Tuning a nanobody against a fucose-specific lectin from Fusarium

Target lectin, possibly a single domain of it: MTCTTSTPKDIASVQIDGKTYVFFVNKQDRLCYVHKTNDASLGDFSPKQIQLRSTKSDVKKPVQVKPGSQQIAAVAWVPKDKDGNPEKDQCQKNKWQIRVYSIGDENGRGYLQEACFGDDTKGDWTQGFLGSPDQKKEGHRRYVDDGSSLAAIGSRYQNLQVFVSGRGQNGLPKIEVHSYKDDHPDTWVNESIQEPLFTA

Starting nanobody: DVQLVESGGGVVQPGGSLRLSCVASGYIFSSYTMGWYRQAPGKEREKVAHITIDGRAYYADSAKGRFTISRDESKNTVYLQMNSLRPEDTAAYYCRALRPGTEESYWGQGTLVTVSS

Co-folded model of the target and the binder:
């Protein structure tokens, strides 16, 4: 092998709608994935870059990741109705959703960004609220320290959490928790887990 | 194209009731969180209530106990039942559709509610 390829420093994966997705950042600092249908062999993966469709333009744009910040988290869920049953589309198939979180670049400062995919996106990835132009205009970016780790959980459209490791003002470890909740449809809320980390 | 049309506004005395309706067209209603917002003269627009895709309702403190939001998937309609109305509820009321977790949202043209004796 003569090329100077780098191994992805982080990966994330989900399984949903009969498919397995594996996400990574390539050497051009673009958010990418491979996927396969059913339980096909490992050699069936087909790599793609995530291309975000905007509501304001027909042009799709790659997800640019901050150089050196290859952290990824991903979550997938099947929406449920009030009775806890899977919601169905017009064809009686389960609805499904994927969210992918990565670190965007704002003049050398990292921030959380979000790519959305699902039964309702018609085959396109779309820009999530985190890392969106509207979030920037409002001054509500969720900045991330260099060297942080990410994790995510989610069970509903408005029950998502992204966990970001870091250090507090006093230099002690903490985890920032960014939550998208049912009662705050327009914004993410922030909280912090600290005391258990430094007393463990 | 998503279109939202509100109706049901009007003039009512304090203590009265009104039911606002918002009919949605041009999209899959079941993919949107629906909400009611209001704007009194000289004030900023504020949320009154919203209802998630799976039917969970949330209210501003000023509306809780008096207003009820609901959605009817078969009619692509969201409702705001307003009871025990007060002069402070006087405002233009707007319907909103938001695809959760995205920048994609749509607003109706508004319906005027006036509460006066």
């Amino acid at each position: 092998m003569t090329c100077t390829t780098s191994t992805p420093k982080d990966i994330a994966s989900v399984q949903i709608d009969g498919k397995t997705y594996v996400f990574f950042v390539n050497k051009q600092d673009r958010l990418c994935y491979v996927h396969k249908t059913n339980d096909a062999s490992l050699g069936d993966f087909s790599p793609k870059q995530i291309q975000l469709r905007s509501t304001k333009s027909d042009v799709k744009k790659p997800v640019q990741v901050k150089p050196g910040s290859q952290q990824i988290a991903a979550v997938a869920w099947v929406p449920k109705d009030k009775d806890g049953n899977p919601e169905k589309d017009q064809c009686q198939k389960n609805k499904w959703q994927i969210r992918v979180y990565s670190i965007g670049d704002e003049n050398g400062r990292g921030y959380l960004q979000e790519a959305c995919f699902g039964d309702d996106t018609k085959g396109d990835w779309t820009q999530g609220f985190l890392g969106s132009p509207d979030q920037k205009k409002e001054g509500h970016r969720r900045y991330v320290d260099d060297g942080s780790s990410l994790a995510a959980i989610g069970s509903r459209y408005q029950n998502l959490q992204v966990f970001v490791s870091g250090r507090g003002q006093n230099g002690l470890p903490k985890i920032e928790v960014h939550s998208y909740k049912d009662d705050h449809p327009d914004t993410w809320v922030n909280e912090s887990i600290q005391e258990p980390l430094f007393t463990a | 194209d998503v279109q939202l049309v509100e109706s049901g506004g009007g003039v009512v005395q304090p203590g009265g009731s009104l039911r606002l309706s918002c009919v949605a067209s041009g999209y899959i209603f079941s993919s949107y969180t629906m909400g009611w917002y209001r704007q009194a003269p000289g004030k900023e627009r504020e949320k009154v209530a919203h209802i998630t895709i799976d039917g969970r309702a949330y209210y501003a403190d000023s509306a809780k106990g008096r207003f009820t939001i609901s959605r009817d998937e078969s009619k692509n309609t969201v409702y705001l039942q307003m009871n025990s109305l007060r002069p402070e509820d006087t405002a233009a009321y707007y319907c909103r559709a938001l695809r959760p977790g995205t920048e994609e949202s749509y607003w109706g043209q508004g319906t005027l509610v006036t509460v006066s004796s």

The site combines strand residues of the target, including Q97, R99, R156 and Y180, with loops carrying K95, D120, F129, Y157, Q158 and an acidic stretch from D182 to D186. Each chain is numbered sequentially, without an antibody numbering scheme, and swaps always refer to the nanobody. All structures and changes in binding here are computed, not measured.

Suppose someone swaps in D54E+E103D. Would that be an upgrade for binding? No, the prediction is more of a wash. In CDR2, D54 only grazes the target, while the longer E54 reaches target R156 and the Y157 backbone but nears the like-charged D182. In CDR3, shortening E103 gives up hydrogen bonds to target S132 and the D134 backbone for contact with target K56. Gains and losses may cancel, and the starting design stays.

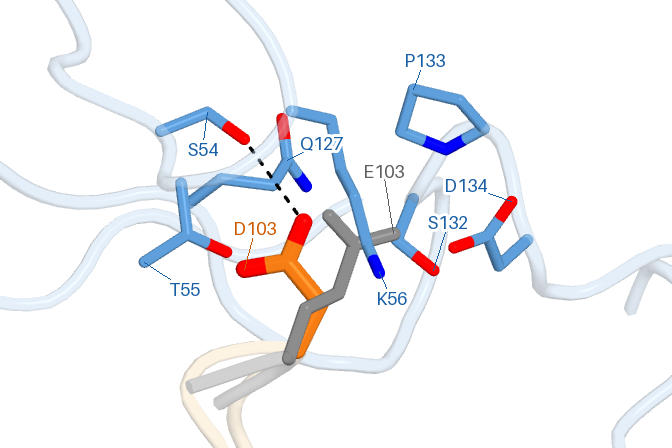
E103D near target K56, S132 and D134, with the old side chain gray, the new one orange and target residues blue. In every panel, a dashed line is a polar contact in that particular model; some don't hold up in repeat predictions, and the text doesn't count them.

What is the expected affinity change for the H50T+R56E+Y58N+L98H candidate? A large decrease, with no reliable binding position. In CDR2, H50 and Y58 hydrogen-bond to target D182 and R56 forms a salt bridge with it, while L98 in CDR3 rests on target P185. Shrinking the rings and pointing an acid at an acidic loop probably dismantles this grip, though no single swap can be blamed.

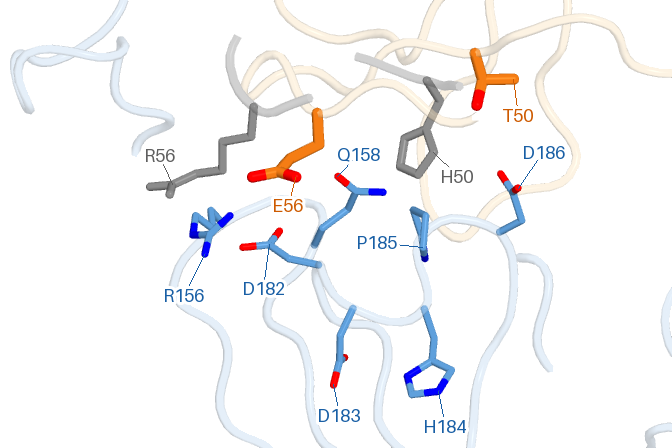
H50T and R56E beside target R156, D182, D183 and P185.

Would R99K+G101S be considered an affinity-maturing change? Yes, it is predicted to mature affinity. In CDR3, K99 keeps the salt bridge to target D120. S101 retains glycine's backbone bonds to target F129 and Y180, lies against Y180 and adds a hydrogen bond to target R99. A small hydroxyl plausibly suits this spot, although the swaps are not separated. This becomes the best design so far.

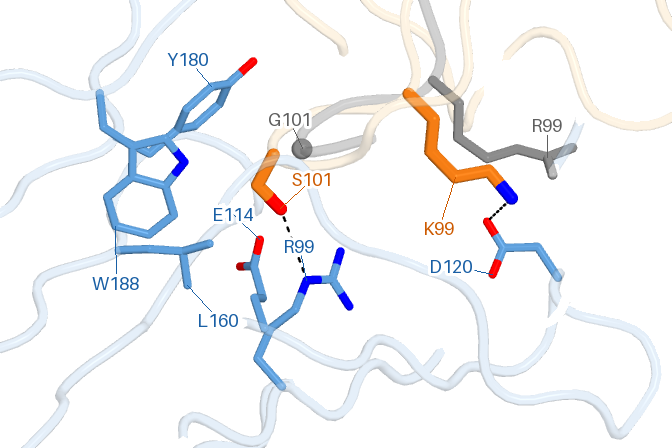
R99K and G101S with target R99, D120 and Y180.

Suppose I28V+P100D goes in next. Is that an upgrade? No, a predicted downgrade. In CDR1, I28 touches target D120, but the shorter valine finds no lasting partner. In CDR3, P100 sits against target Y157 and Y180, and aspartate trades that packing for a salt bridge to target R99 and other contacts. The nanobody's D54 also loses a salt bridge to target R156. The new charge pair apparently cannot repay these losses.

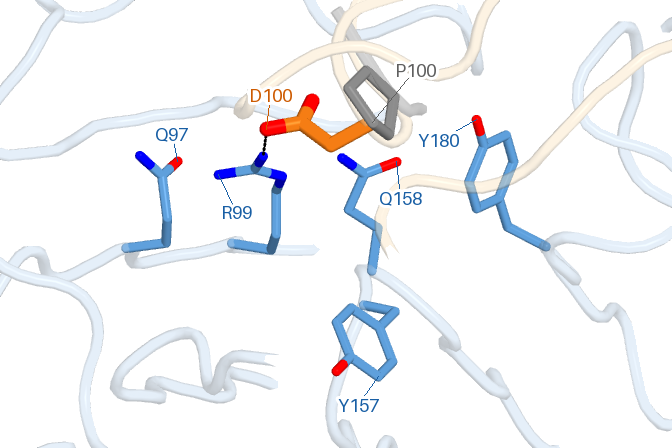
P100D among target R99, Y157, Q158 and Y180.

What is the expected affinity change for E103D alone? None to speak of. E103 now hydrogen-bonds to target S54 and touches Q127, whereas D103 leans on target S132. Both acids sit near the like-charged target D134, so shortening seems merely to exchange modest contacts. E103 stays.

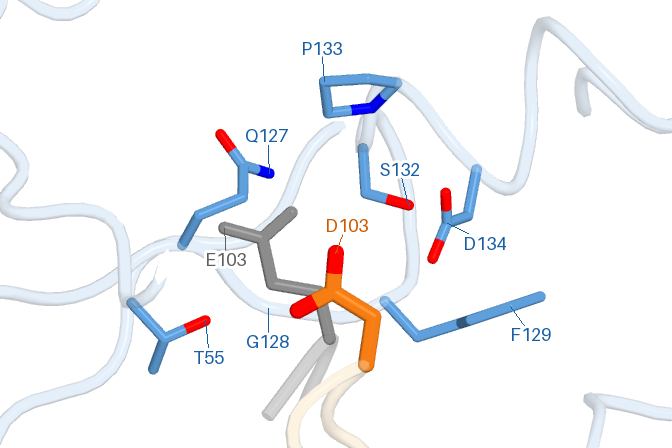
E103D near target Q127, S132 and D134.

Would S30E+T33I+D54E+R96K count as affinity maturation? Yes, the modelled affinity rises. In CDR1, T33 only brushes target Q158 and P185, while the larger, nonpolar I33 nestles against both. At the base of CDR3, K96 preserves the salt bridge to target D186, and framework Y37 and K47 gain contacts with the same loop. These gains may outweigh the costs: E30 loses the hydrogen bond to target K95, and E54 loses the bridge to target R156 and approaches D182. All four swaps are carried forward.

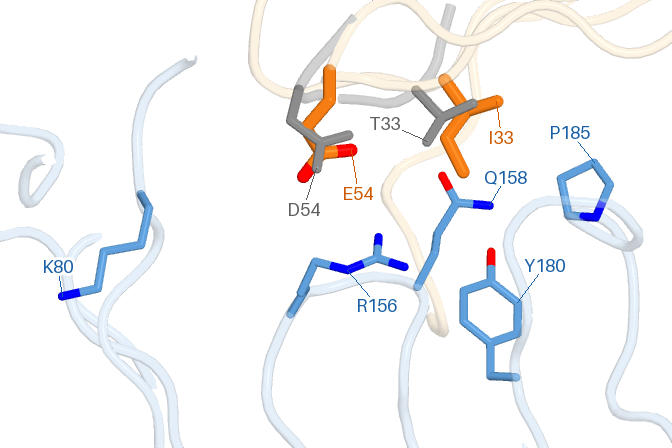
T33I and D54E with target R156, Q158 and P185.

Suppose someone tries Y58F+S101K. Would binding improve? No, the prediction is a steep downgrade, and the candidate has no dependable placement. Phenylalanine lacks the hydroxyl with which Y58 bonds to target D182. Lysine puts a long, positive side chain where S101 bonds to target R99, itself positive. Either could be responsible.

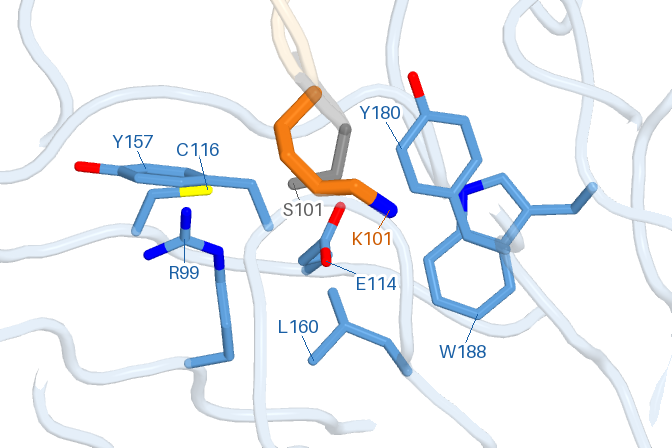
S101K among target R99, E114 and Y180.

What affinity change is expected for P100W+S101Q? A large decrease, again without a trustworthy model of the complex. P100 and S101 both fit against target Y180, with S101 also bonding to target R99 and the F129 backbone. Enlarging both probably crowds the tip of CDR3.

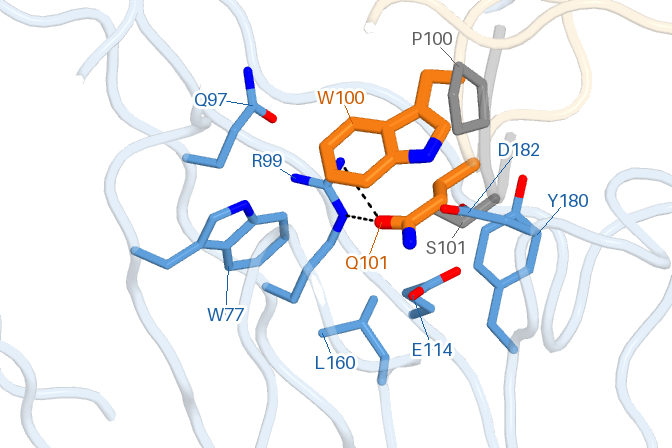
P100W and S101Q near target Q97, R99 and Y180.

Would L98Y be considered an affinity-maturing change? Yes, predicted affinity rises greatly. The direct contacts do not explain it: L98 presses on target P185, while Y98 only skims target F129, Y180 and P185. Around it, the nanobody's S31 gains a hydrogen bond to target D120, K47 meets target P185, and K99 trades its salt bridge for a bond to the D120 backbone, while P100 and S101 each give up a contact. The ring may help by reseating CDR3. Y98 joins the best design so far.

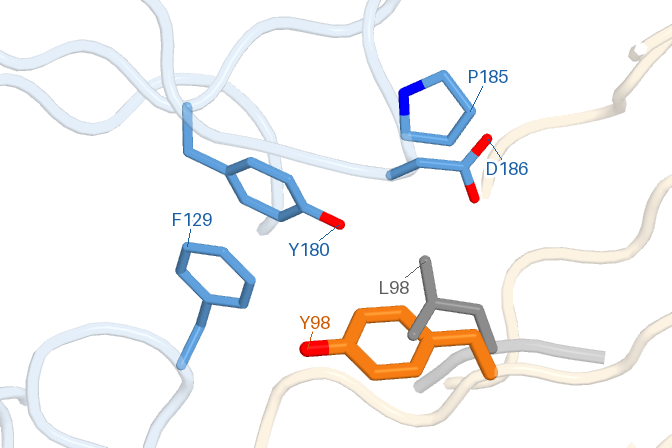
L98Y beside target F129, Y180 and P185.

Suppose S31A+P100G is swapped in. Is that an upgrade? No, a large predicted downgrade. Alanine cannot make the hydrogen bond from S31 in CDR1 to target D120. Glycine keeps a backbone link to target Y180 but has no ring to lay against it, and may loosen CDR3. The whole nanobody shifts, and its I53 leaves target Y157.

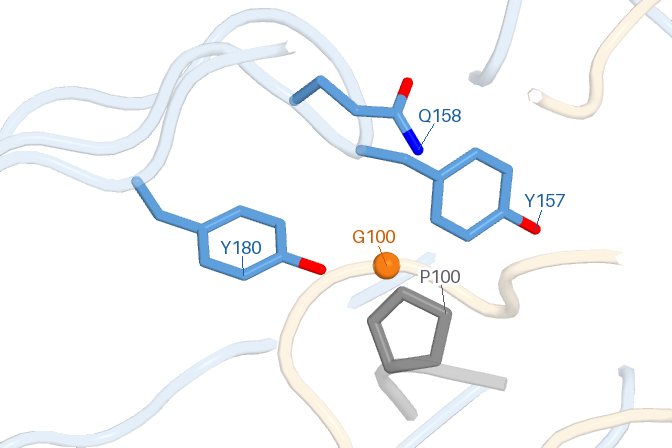
P100G near target Y157, Q158 and Y180.

What is the expected affinity change for K99Y+E103R? A decrease, despite attractive new contacts. Y99 still touches and hydrogen-bonds to target D120. R103 keeps glutamate's contact with target G128 and F129, adding a bond to the Q127 backbone and a salt bridge to D134. However, the nanobody's S31 loses its bond and Y37 some packing. Removing the positive charge beside target D120 may also cost something, but the cause is unclear.

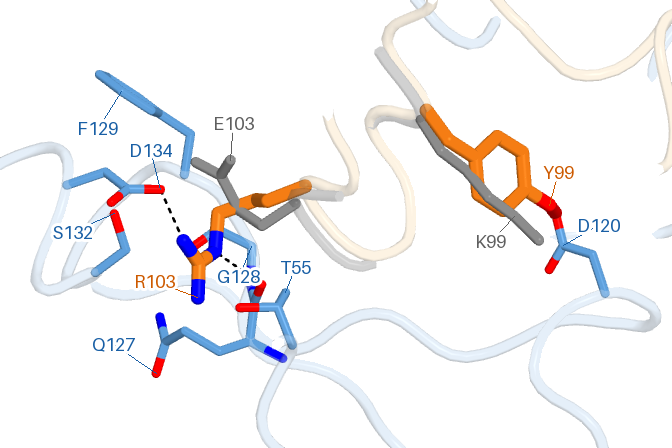
K99Y and E103R with target D120, Q127, F129 and D134.

Would S31A+Y98L mature affinity? No, it is predicted to erode affinity severely. Leucine returns to target P185 and K99 regains its salt bridge, but A31 makes no stable contact, K47 leaves target P185 and the nanobody shifts. This fits the idea that Y98 supports the surrounding arrangement, though S31A may share the blame.

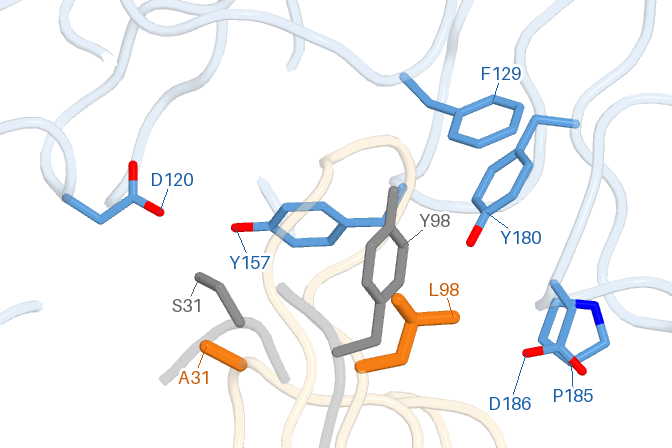
S31A and Y98L with target D120, F129, Y180 and P185.

Suppose Y98K is the only swap. Would that be an upgrade? No, a large downgrade in the prediction. Lysine contacts target P185 and D186 more directly than tyrosine does, yet S31 loses its bond to target D120, and Y37 and K47 lose packing against the acidic loop. As with leucine, closer contact accompanies weaker predicted binding, suggesting that tyrosine's shape is what matters.

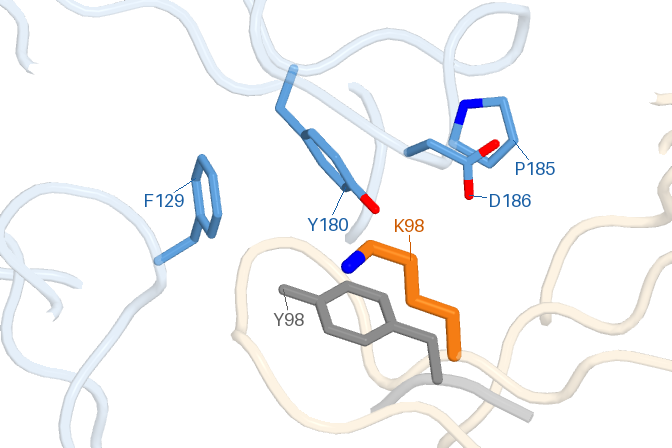
Y98K beside target F129, P185 and D186.

What affinity change is expected for S31I+K99M? A large decrease, with no convincing bound arrangement. S31 and K99 both hydrogen-bond to target D120. Two nonpolar replacements would leave that acid poorly partnered, a plausible reason for the drop.

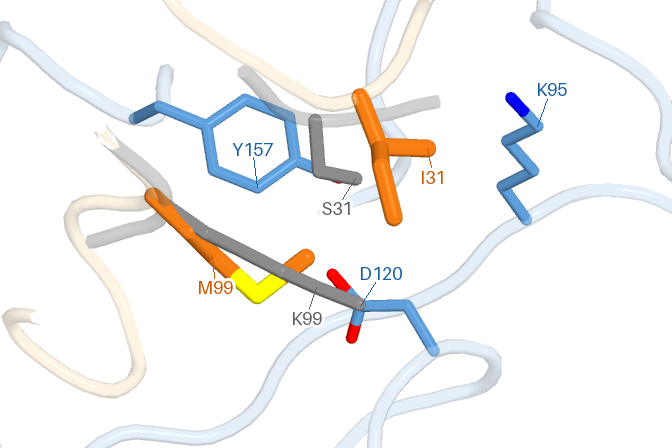
S31I and K99M laid onto the earlier design's pose, near target K95, D120 and Y157.

Would S31Q+T52V be considered affinity-maturing? No, the computed affinity falls sharply. Q31 touches target D120 without serine's hydrogen bond. In CDR2, V52 keeps threonine's contact with target D182 and adds Q158, but offers no hydroxyl to these polar neighbors. Such small contact changes hardly explain so large a loss.

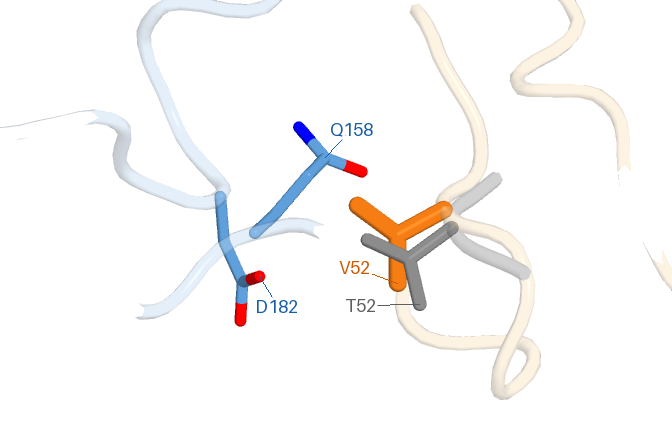
T52V beside target Q158 and D182.

Suppose someone swaps in E30D+E103D. Would that be an upgrade? Yes, a predicted upgrade. E30 scarcely reaches target K95, whereas D30 forms a salt bridge with it. D103 stays against target G128 and F129 and adds a salt bridge and a backbone hydrogen bond to target K137. The shorter acids seem better placed for these lysines, even though S31 loses its bond to target D120. E103D made no real difference earlier, so either its new surroundings or E30D may account for the gain. Both swaps are kept.

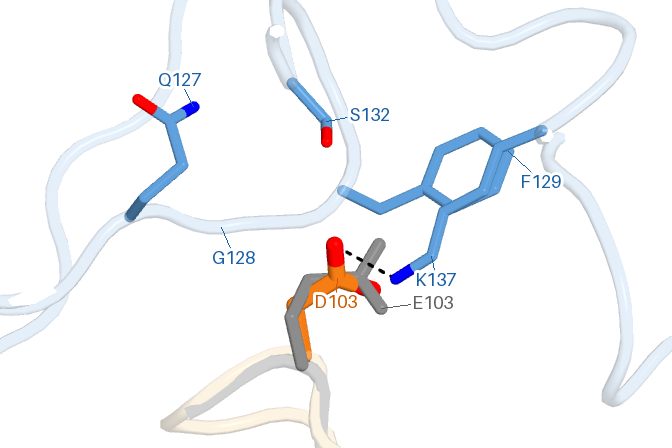
E103D with target G128, F129 and K137.

That candidate is the best overall, with a confidently modelled interface and far better predicted binding than the start. It carries S30D+T33I+D54E+R96K+L98Y+R99K+G101S+E103D.

Final nanobody: DVQLVESGGGVVQPGGSLRLSCVASGYIFDSYIMGWYRQAPGKEREKVAHITIEGRAYYADSAKGRFTISRDESKNTVYLQMNSLRPEDTAAYYCKAYKPSTDESYWGQGTLVTVSS

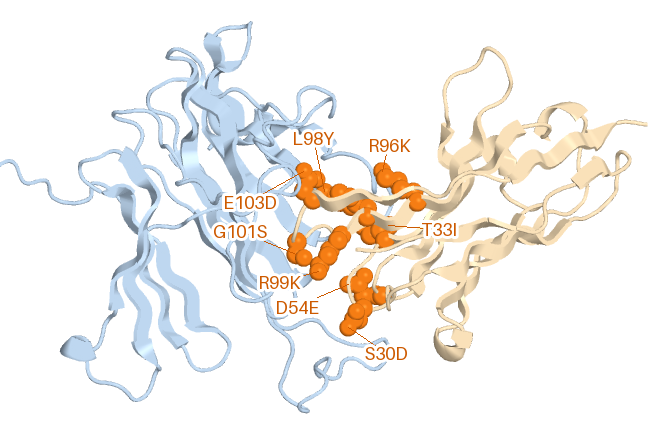
The final complex, with the target pale blue, the nanobody pale orange and side chains that differ from the start as orange spheres.

The predictions favor a binder that surrounds the target's D182 to D186 loop with hydrogen-bond donors and positive charge: H50, R56 and Y58 at target D182, and Y37 and K96 at target D186. They favor compact nonpolar side chains nearby, with I33 against target Q158, Y180 and P185, I53 against target Y157, and P100 against target Y180. Tyrosine at binder position 98 is the clearest single preference, probably for indirect reasons.

Elsewhere, the favored design offers K99 and a small, polar S101 to target D120, and short acids at binder positions 30 and 103 to target K95 and K137. It keeps S31 and T52, although their replacements were only tried alongside other swaps. The predictions argue against bulk at binder positions 100 and 101, losing the proline, stripping donors from around target D120 or D182, and giving up Y98 merely to gain more direct contact.